Refining a minibinder against a Caldisphaera nuclease

The target is a RecB-family nuclease from Caldisphaera, or possibly one domain of it. Its binding site is a hydrophobic beta strand flanked by two helices, with charged residues around the rim.

Target sequence: MDAKIIPVIHNVSSVQKLIDMAKLSFGFGYKMIIISKAYGSAAQNGIAEVFKIALKEGKGVVVLPDLKDALELYNPKKVILIDKDNAKEEIDIVNPPVNNETLIVFNGSDSSFSPNELTLGEPYYIKGIKSRIGSVAEAALILYSFSQGHVV

Starting 66-residue minibinder: RTRLAFRRFDDGGLEISFRFDGGIFMFVDLDDPEDFESELRNIIRYLRRRGLEDLAEPLLAELARR

Computed backbone of the complex, before any changes:
Amino acid sequence: MDAKIIPVIHNVSSVQKLIDMAKLSFGFGYKMIIISKAYGSAAQNGIAEVFKIALKEGKGVVVLPDLKDALELYNPKKVILIDKDNAKEEIDIVNPPVNNETLIVFNGSDSSFSPNELTLGEPYYIKGIKSRIGSVAEAALILYSFSQGHVV
Amino acid sequence: RTRLAFRRFDDGGLEISFRFDGGIFMFVDLDDPEDFESELRNIIRYLRRRGLEDLAEPLLAELARR
Repeated sequence: MDAKIIPVIHNVSSVQKLIDMAKLSFGFGYKMIIISKAYGSAAQNGIAEVFKIALKEGKGVVVLPDLKDALELYNPKKVILIDKDNAKEEIDIVNPPVNNETLIVFNGSDSSFSPNELTLGEPYYIKGIKSRIGSVAEAALILYSFSQGHVV
Repeated sequence: RTRLAFRRFDDGGLEISFRFDGGIFMFVDLDDPEDFESELRNIIRYLRRRGLEDLAEPLLAELARR
């Protein structure tokens, strides 16, 4: 059974950020994405744009009220939270670890995850990067790296 | 009671959505039949755990159709 990695875009209000995250994820070969806790224009307009992209490319999109729902739906073996401030582990994008049934969660607000959210997964950041570079850039580096070593 | 919505596409894709307090939207349009069936089973399990059997039943029928 091949490993499955699903990108999660969490706590997001930007239409453009949703579009960027969908395009990069599908462009790297990920078959589906999860959007959790979308609000504002992302909820009103951005989800519809992502559905159009996914339909055109034959990809999947799952939209959920909160991150906890993603864990319940998929029961993953590992949840990686991309969080510079709280990270206790590093992702080496040159030599990415082998992961199996993993959710990789990006904070669409470009802030730290809340204490309750931190109980749901393990906080990581990219080895050698000194400060936050934004969720789209983080996703591009991490998801590209993981797509090279895993079946997505 | 929450209503389940289906929208079928020519390529065999399926948009699945239901609205409950807070709004839950699910869209499953996967080219790979094994991946599509896997996602349907996940959604069915999720709905059943919430006691939403009447929403799961049409998805079971869709799974059997495939």

All structures here are modelled, and all binding outcomes are predicted from them rather than measured.

Initially, the binder's third strand pairs with the target's strand through backbone hydrogen bonds to Val61 and Val63. The binder's first helix meets target Asp69, Glu72, Leu73 and Tyr74. Each variant is built on, and compared with, the best design so far, called the baseline.

Against the target, Arg49His with Arg50Tyr makes for a far worse predicted binder. In the baseline, binder Arg49 hydrogen-bonds to the backbone of target Glu72, and Arg50 forms salt bridges with Asp69 and Glu72. The variant cannot be placed reliably, but this acidic patch plausibly needs the lost positive charge.

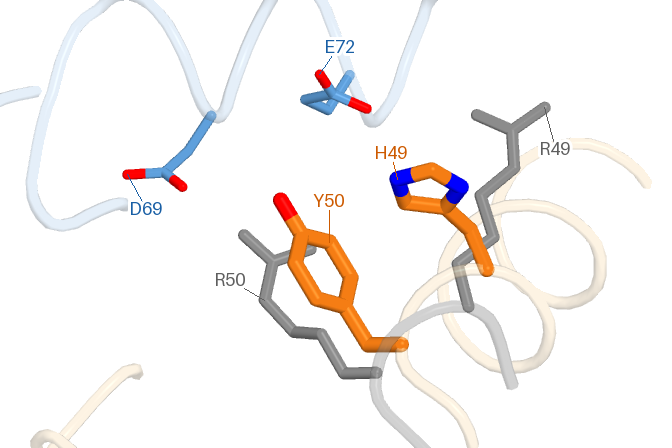
Arg49His and Arg50Tyr beside target Asp69 and Glu72, with old side chains gray, new ones orange and target residues blue. In every panel, a dashed line is a polar contact in that particular model; the description keeps to bonds found in a majority of the models.

Computed for Phe27Ile with Asp29Asn: essentially unaltered binding. The smaller Ile27 keeps target Phe51 and the backbone bond to Val61 but gives up Ala54 and Leu55, while residue 29 only grazes the target in either form. The baseline stays.

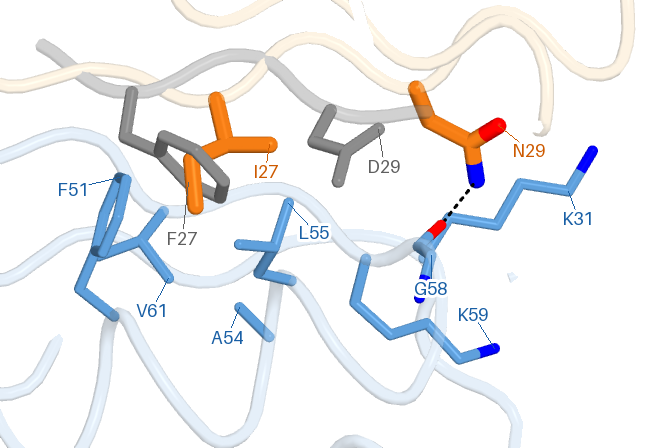
Phe27Ile and Asp29Asn with target Phe51, Ala54, Leu55, Lys59 and Val61.

Versus the baseline, the Phe9Ile and Asp31Leu variant is predicted to bind about equally well. On the binder's first strand, Phe9 rests against target Leu55, which isoleucine hardly reaches. Binder loop residue 31 loses a faint contact with target Gly58. Neither mutation is kept.

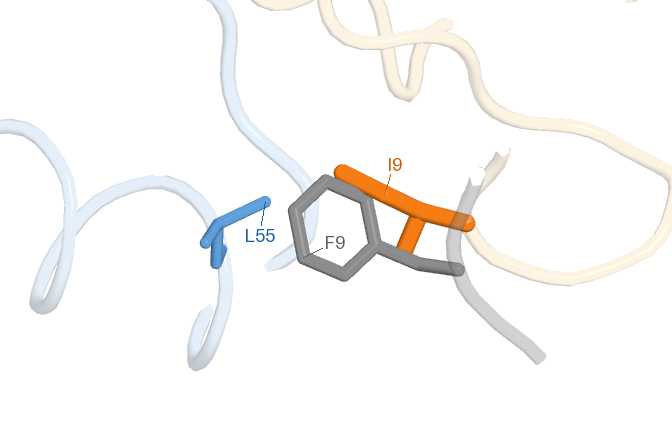
Phe9Ile beside target Leu55.

Modelled engagement of the target by the Glu15Trp and Asn42Phe variant wanes. Glu15, on the binder's second strand, lies against target Phe51, while Asn42 on its first helix brushes Leu73 and Tyr74. The bulky replacements may not fit, though no dependable pose is available to show this.

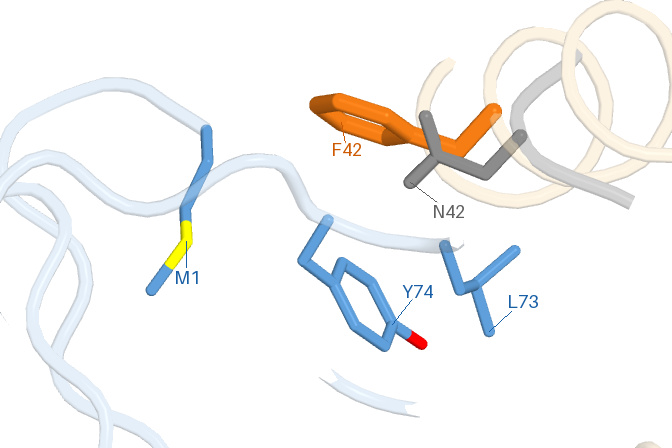
Asn42Phe near target Leu73 and Tyr74.

The binder is changed by Asp29Glu and Arg50Tyr. What follows for predicted binding is impairment. Binder Asp29 has little contact to lose, whereas Arg50 pairs with target Asp69 and Glu72. The pose is again uncertain, and suspicion falls on Arg50Tyr, although it is never tested alone.

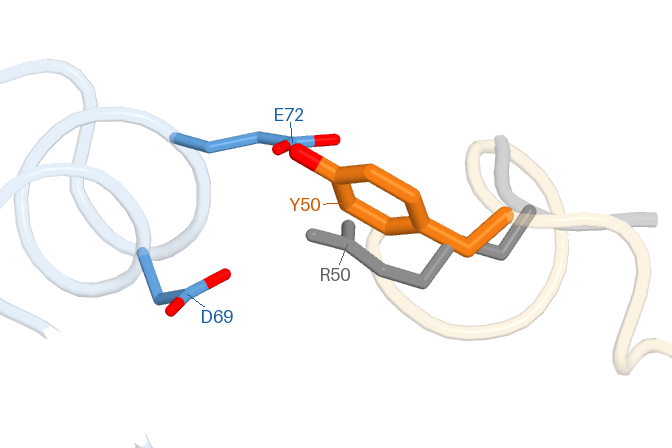
Arg50Tyr near target Asp69 and Glu72, with the variant laid onto the earlier pose.

Against the target, Asp29Phe with Asp31Pro makes for a far better predicted binder. Both aspartates scarcely touched the target. In a shifted pose, binder Phe29 packs against target Phe51, Leu55 and Lys59 and bonds to the Val61 backbone, while binder Phe27 now bonds to Val63. Pro31 settles on the target's Gly58 to Gly60 loop. Nonpolar rings probably suit this surface better than carboxylates, which are costly to bury. This becomes the baseline.

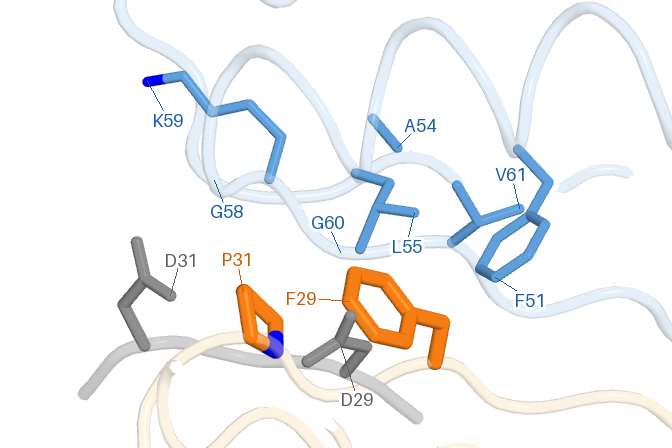
Asp29Phe and Asp31Pro with target Phe51, Leu55 and Gly58 to Val61, the old binder laid onto the new pose.

Computed for Phe29Asp with Leu59Ile: much weaker binding. The restored aspartate loses the ring's packing and the bond to target Val61, and the pose moves. Binder residue 59, on the second helix, has no steady target contact either way, so losing Phe29 is the likelier cause.

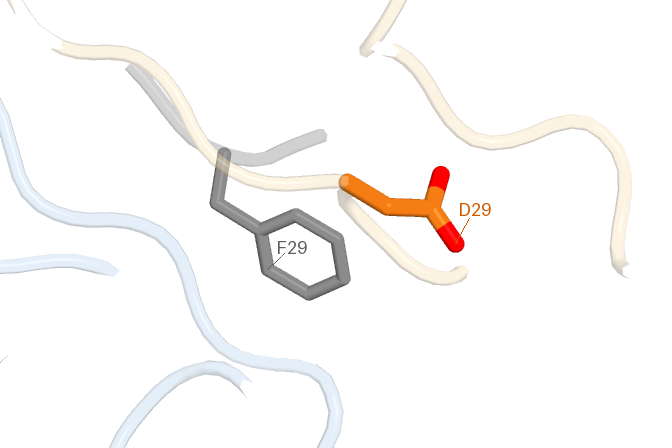
Phe29Asp, with the old binder laid onto the new pose.

Versus the baseline, the Phe27Val and Ile43Val variant is expected to be much the weaker binder. Val27 retains target Phe51 and the backbone bond to Val63, but no longer packs against Val63. In the binder's first helix, Val43 hardly reaches target Leu73, which isoleucine covered. Both shorter side chains may leave gaps.

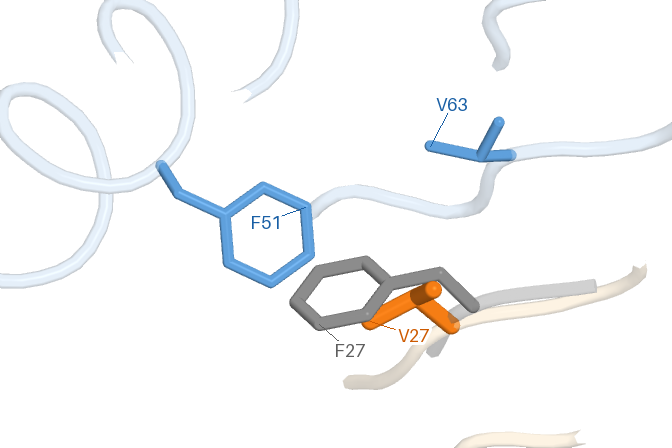
Phe27Val with target Phe51 and Val63.

Predicted engagement by the Phe25Leu and Ile43Val variant falls sharply. Binder strand residue 25 only skims target Val63 and Leu64 before and after, while residue 43 again withdraws from Leu73. The repeat suggests that isoleucine's extra carbon matters, without isolating it.

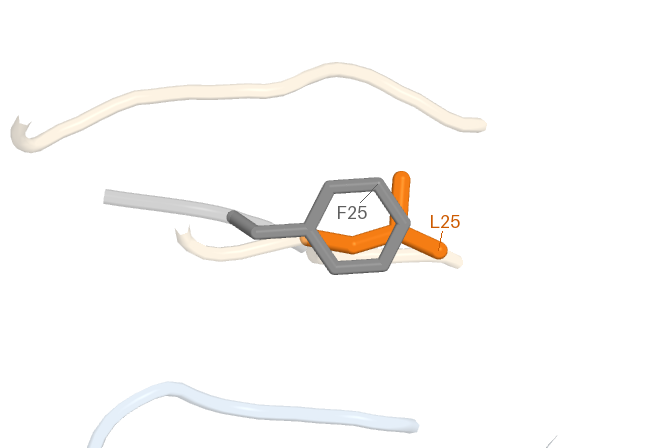
Phe25Leu on the binder.

The binder is changed by Met26Ile and Glu39Tyr. What follows is a large computed loss of binding. Strand residue 26 trades packing against target Leu64 for a backbone bond to Val63, which binder Phe27 loses. On the first helix, Glu39 had a salt bridge to target Lys4 and a hydrogen bond to Tyr74. Tyrosine instead leans on target Met32, probably a poor exchange.

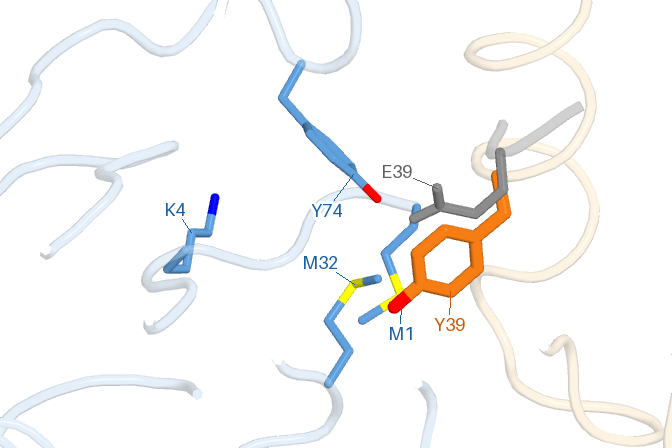
Glu39Tyr with target Lys4, Met32 and Tyr74.

Against the target, Phe29Met with Glu39Pro makes for a far worse predicted binder. It removes both the ring lying on target Phe51 and Leu55 and the charge facing Lys4. Proline may also distort the binder's helix, but no trustworthy pose emerges.

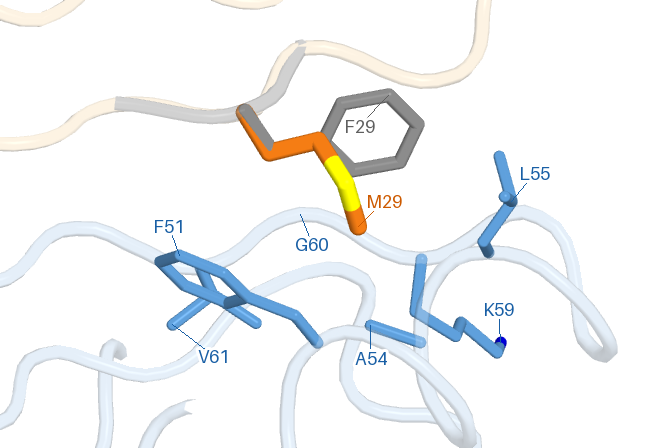
Phe29Met with target Phe51, Leu55, Lys59 and Val61.

Computed for Val28Phe with Pro33Ser: tighter binding. Binder Val28 touched target Val62. With the pose shifted, Phe28 covers target Phe51, Ala54 and Leu55 and bonds to the Val61 backbone. The larger hydrophobic surface is a plausible cause, though binder loop residue 33, without steady target contact in either form, could act indirectly. Both mutations enter the baseline.

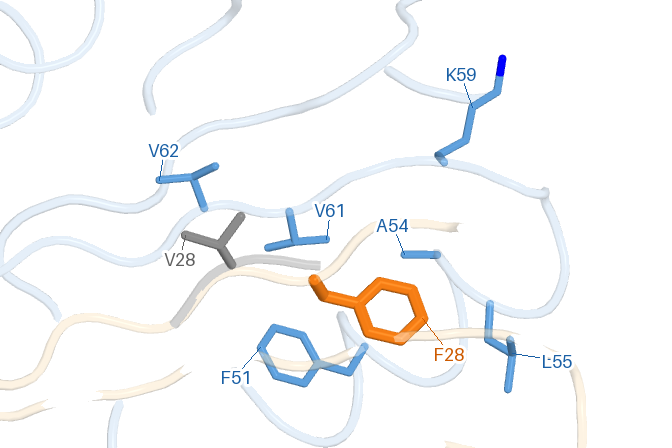
Val28Phe with target Phe51, Ala54, Leu55, Val61 and Val62.

Versus the baseline, the Phe27Ile and Tyr46Phe variant is predicted to be the stronger binder. Binder Phe27 had come to lie on target Val62, Leu64 and Leu73. After another shift, Ile27 packs against Val63 and bonds to its backbone. On the binder's first helix, Phe46 replaces a hydrogen bond to target Asp69 with packing and keeps Glu72 and Leu73. Phe27Ile was earlier part of a neutral pair, so either its context matters or Tyr46Phe supplies the gain. Both are carried forward.

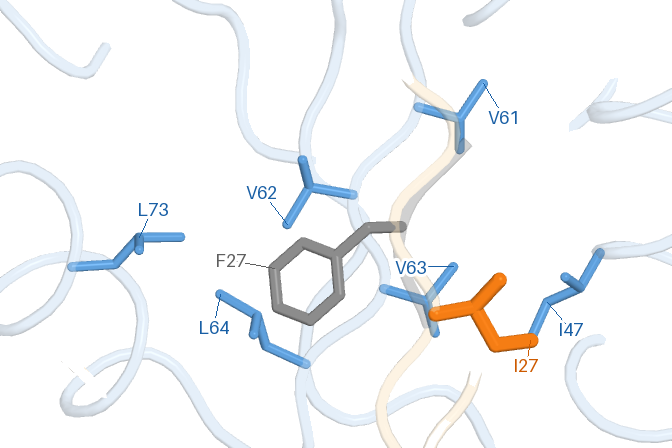
Phe27Ile with target Val62, Val63, Leu64 and Leu73.

Modelled engagement by the Asn42Ile and Leu59Val variant weakens. Ile42 packs against target Leu73 and Tyr74, which asparagine only brushed, but binder Glu15, Phe25 and Phe28 lose target Phe51, Ile47 and Leu64, respectively. Those losses may outweigh the gain, or Val59, off the interface, may loosen the binder's fold.

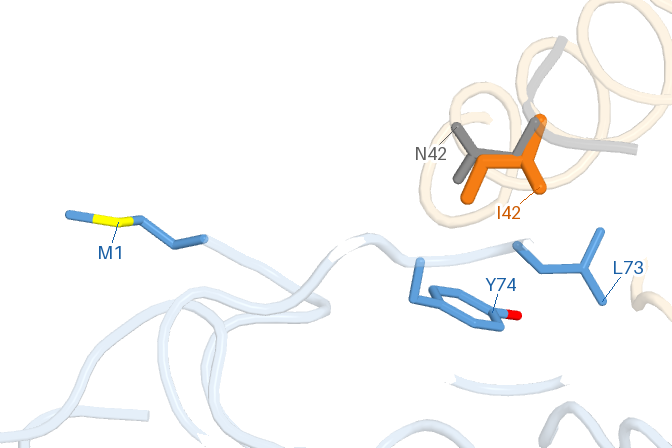
Asn42Ile near target Leu73 and Tyr74.

The binder is changed by Arg3Thr and Leu30Phe. What follows for predicted binding is severe impairment. Neither original residue contacts the target steadily, nor does Thr3 on the first strand. Phe30, on the third, reaches target Leu55, Gly58 and Lys59, but binder Phe29 loses Lys59 and Phe25 loses Ile47. The new ring may unseat its own strand.

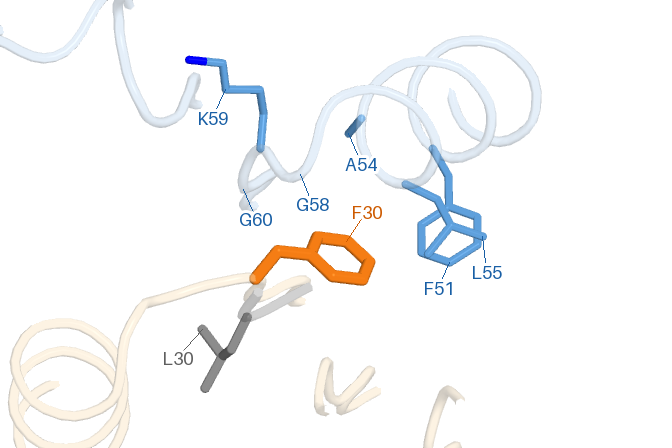
Leu30Phe with target Leu55, Gly58 and Lys59.

Against the target, Leu30Phe with Asn42Ile makes for a far worse binder in the model. Phe30 gains target Gly58 and Ile42 gains Leu73 and Tyr74, yet binder Phe25, Phe28 and Phe29 each lose packing. New contacts again seem to come at the expense of established ones.

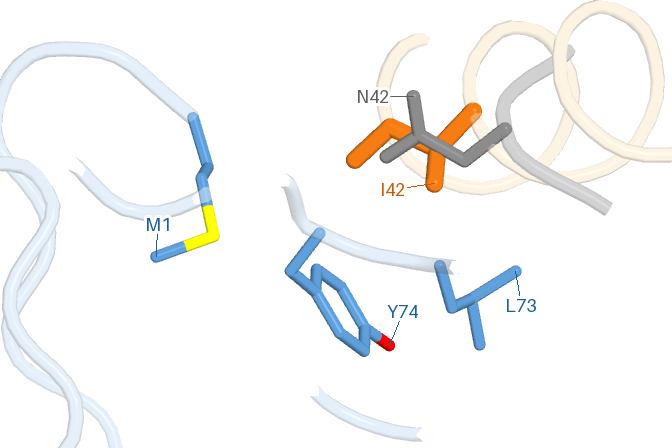
Asn42Ile beside target Met1, Leu73 and Tyr74.

Computed for Phe9Asn with Leu30Phe: much weaker binding. The small, polar Asn9 nearly lets go of target Leu55, and Phe30 now lands on target Met32 and Val62. Every Leu30Phe variant loses the same packing on target Ile47 and Lys59, which implicates that mutation, although it always has a partner.

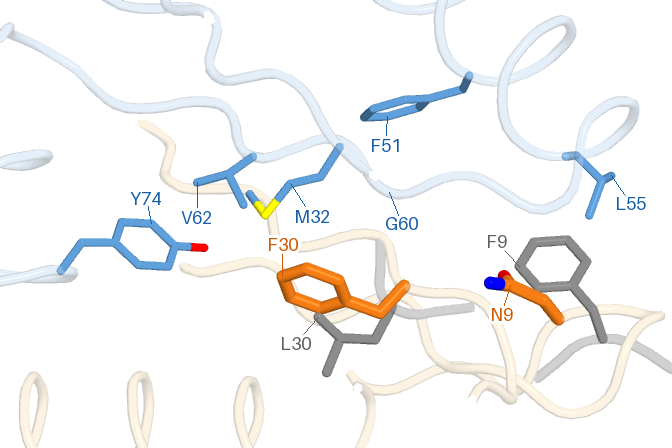
Leu30Phe and Phe9Asn with target Met32, Phe51, Leu55 and Val62.

The best design carries Phe27Ile, Val28Phe, Asp29Phe, Asp31Pro, Pro33Ser and Tyr46Phe. It is predicted to bind far better than the start, with a confidently modelled interface.

Final sequence: RTRLAFRRFDDGGLEISFRFDGGIFMIFFLPDSEDFESELRNIIRFLRRRGLEDLAEPLLAELARR

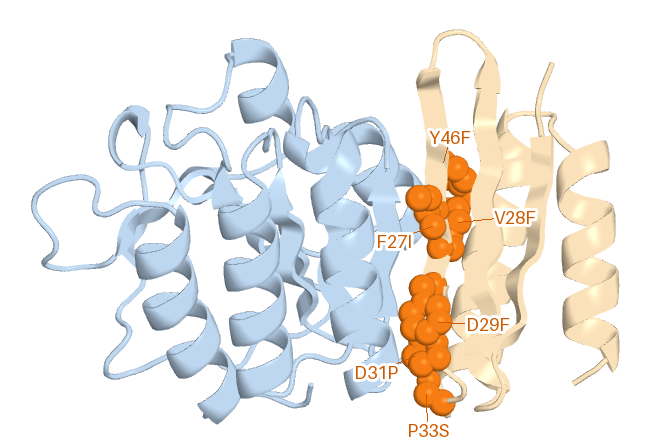
The final complex, with the target pale blue, the binder pale orange and side chains that differ from the start as orange spheres.

The predictions favor a hydrophobic binder strand whose backbone pairs with target Val63 and Val61, here through Ile27 and Phe29. Aromatic rings suit binder positions 28 and 29, the first finally lying on target Val62 and Leu64, the second on Ala54, Leu55 and Lys59. Binder Pro31 fits against the adjoining target loop, and Phe25 reaches target Ile47.

On the binder's first helix, they favor an acid at 39 for target Lys4 and Tyr74, isoleucine at 43, phenylalanine at 46 over Leu73, and arginine at 50 for Asp69 and Glu72. They argue against removing those charges, placing an acid at 29, shortening residue 43, or adding hydrophobic bulk at 30 or 42. Because the mutations come in pairs, each single-position preference remains an inference.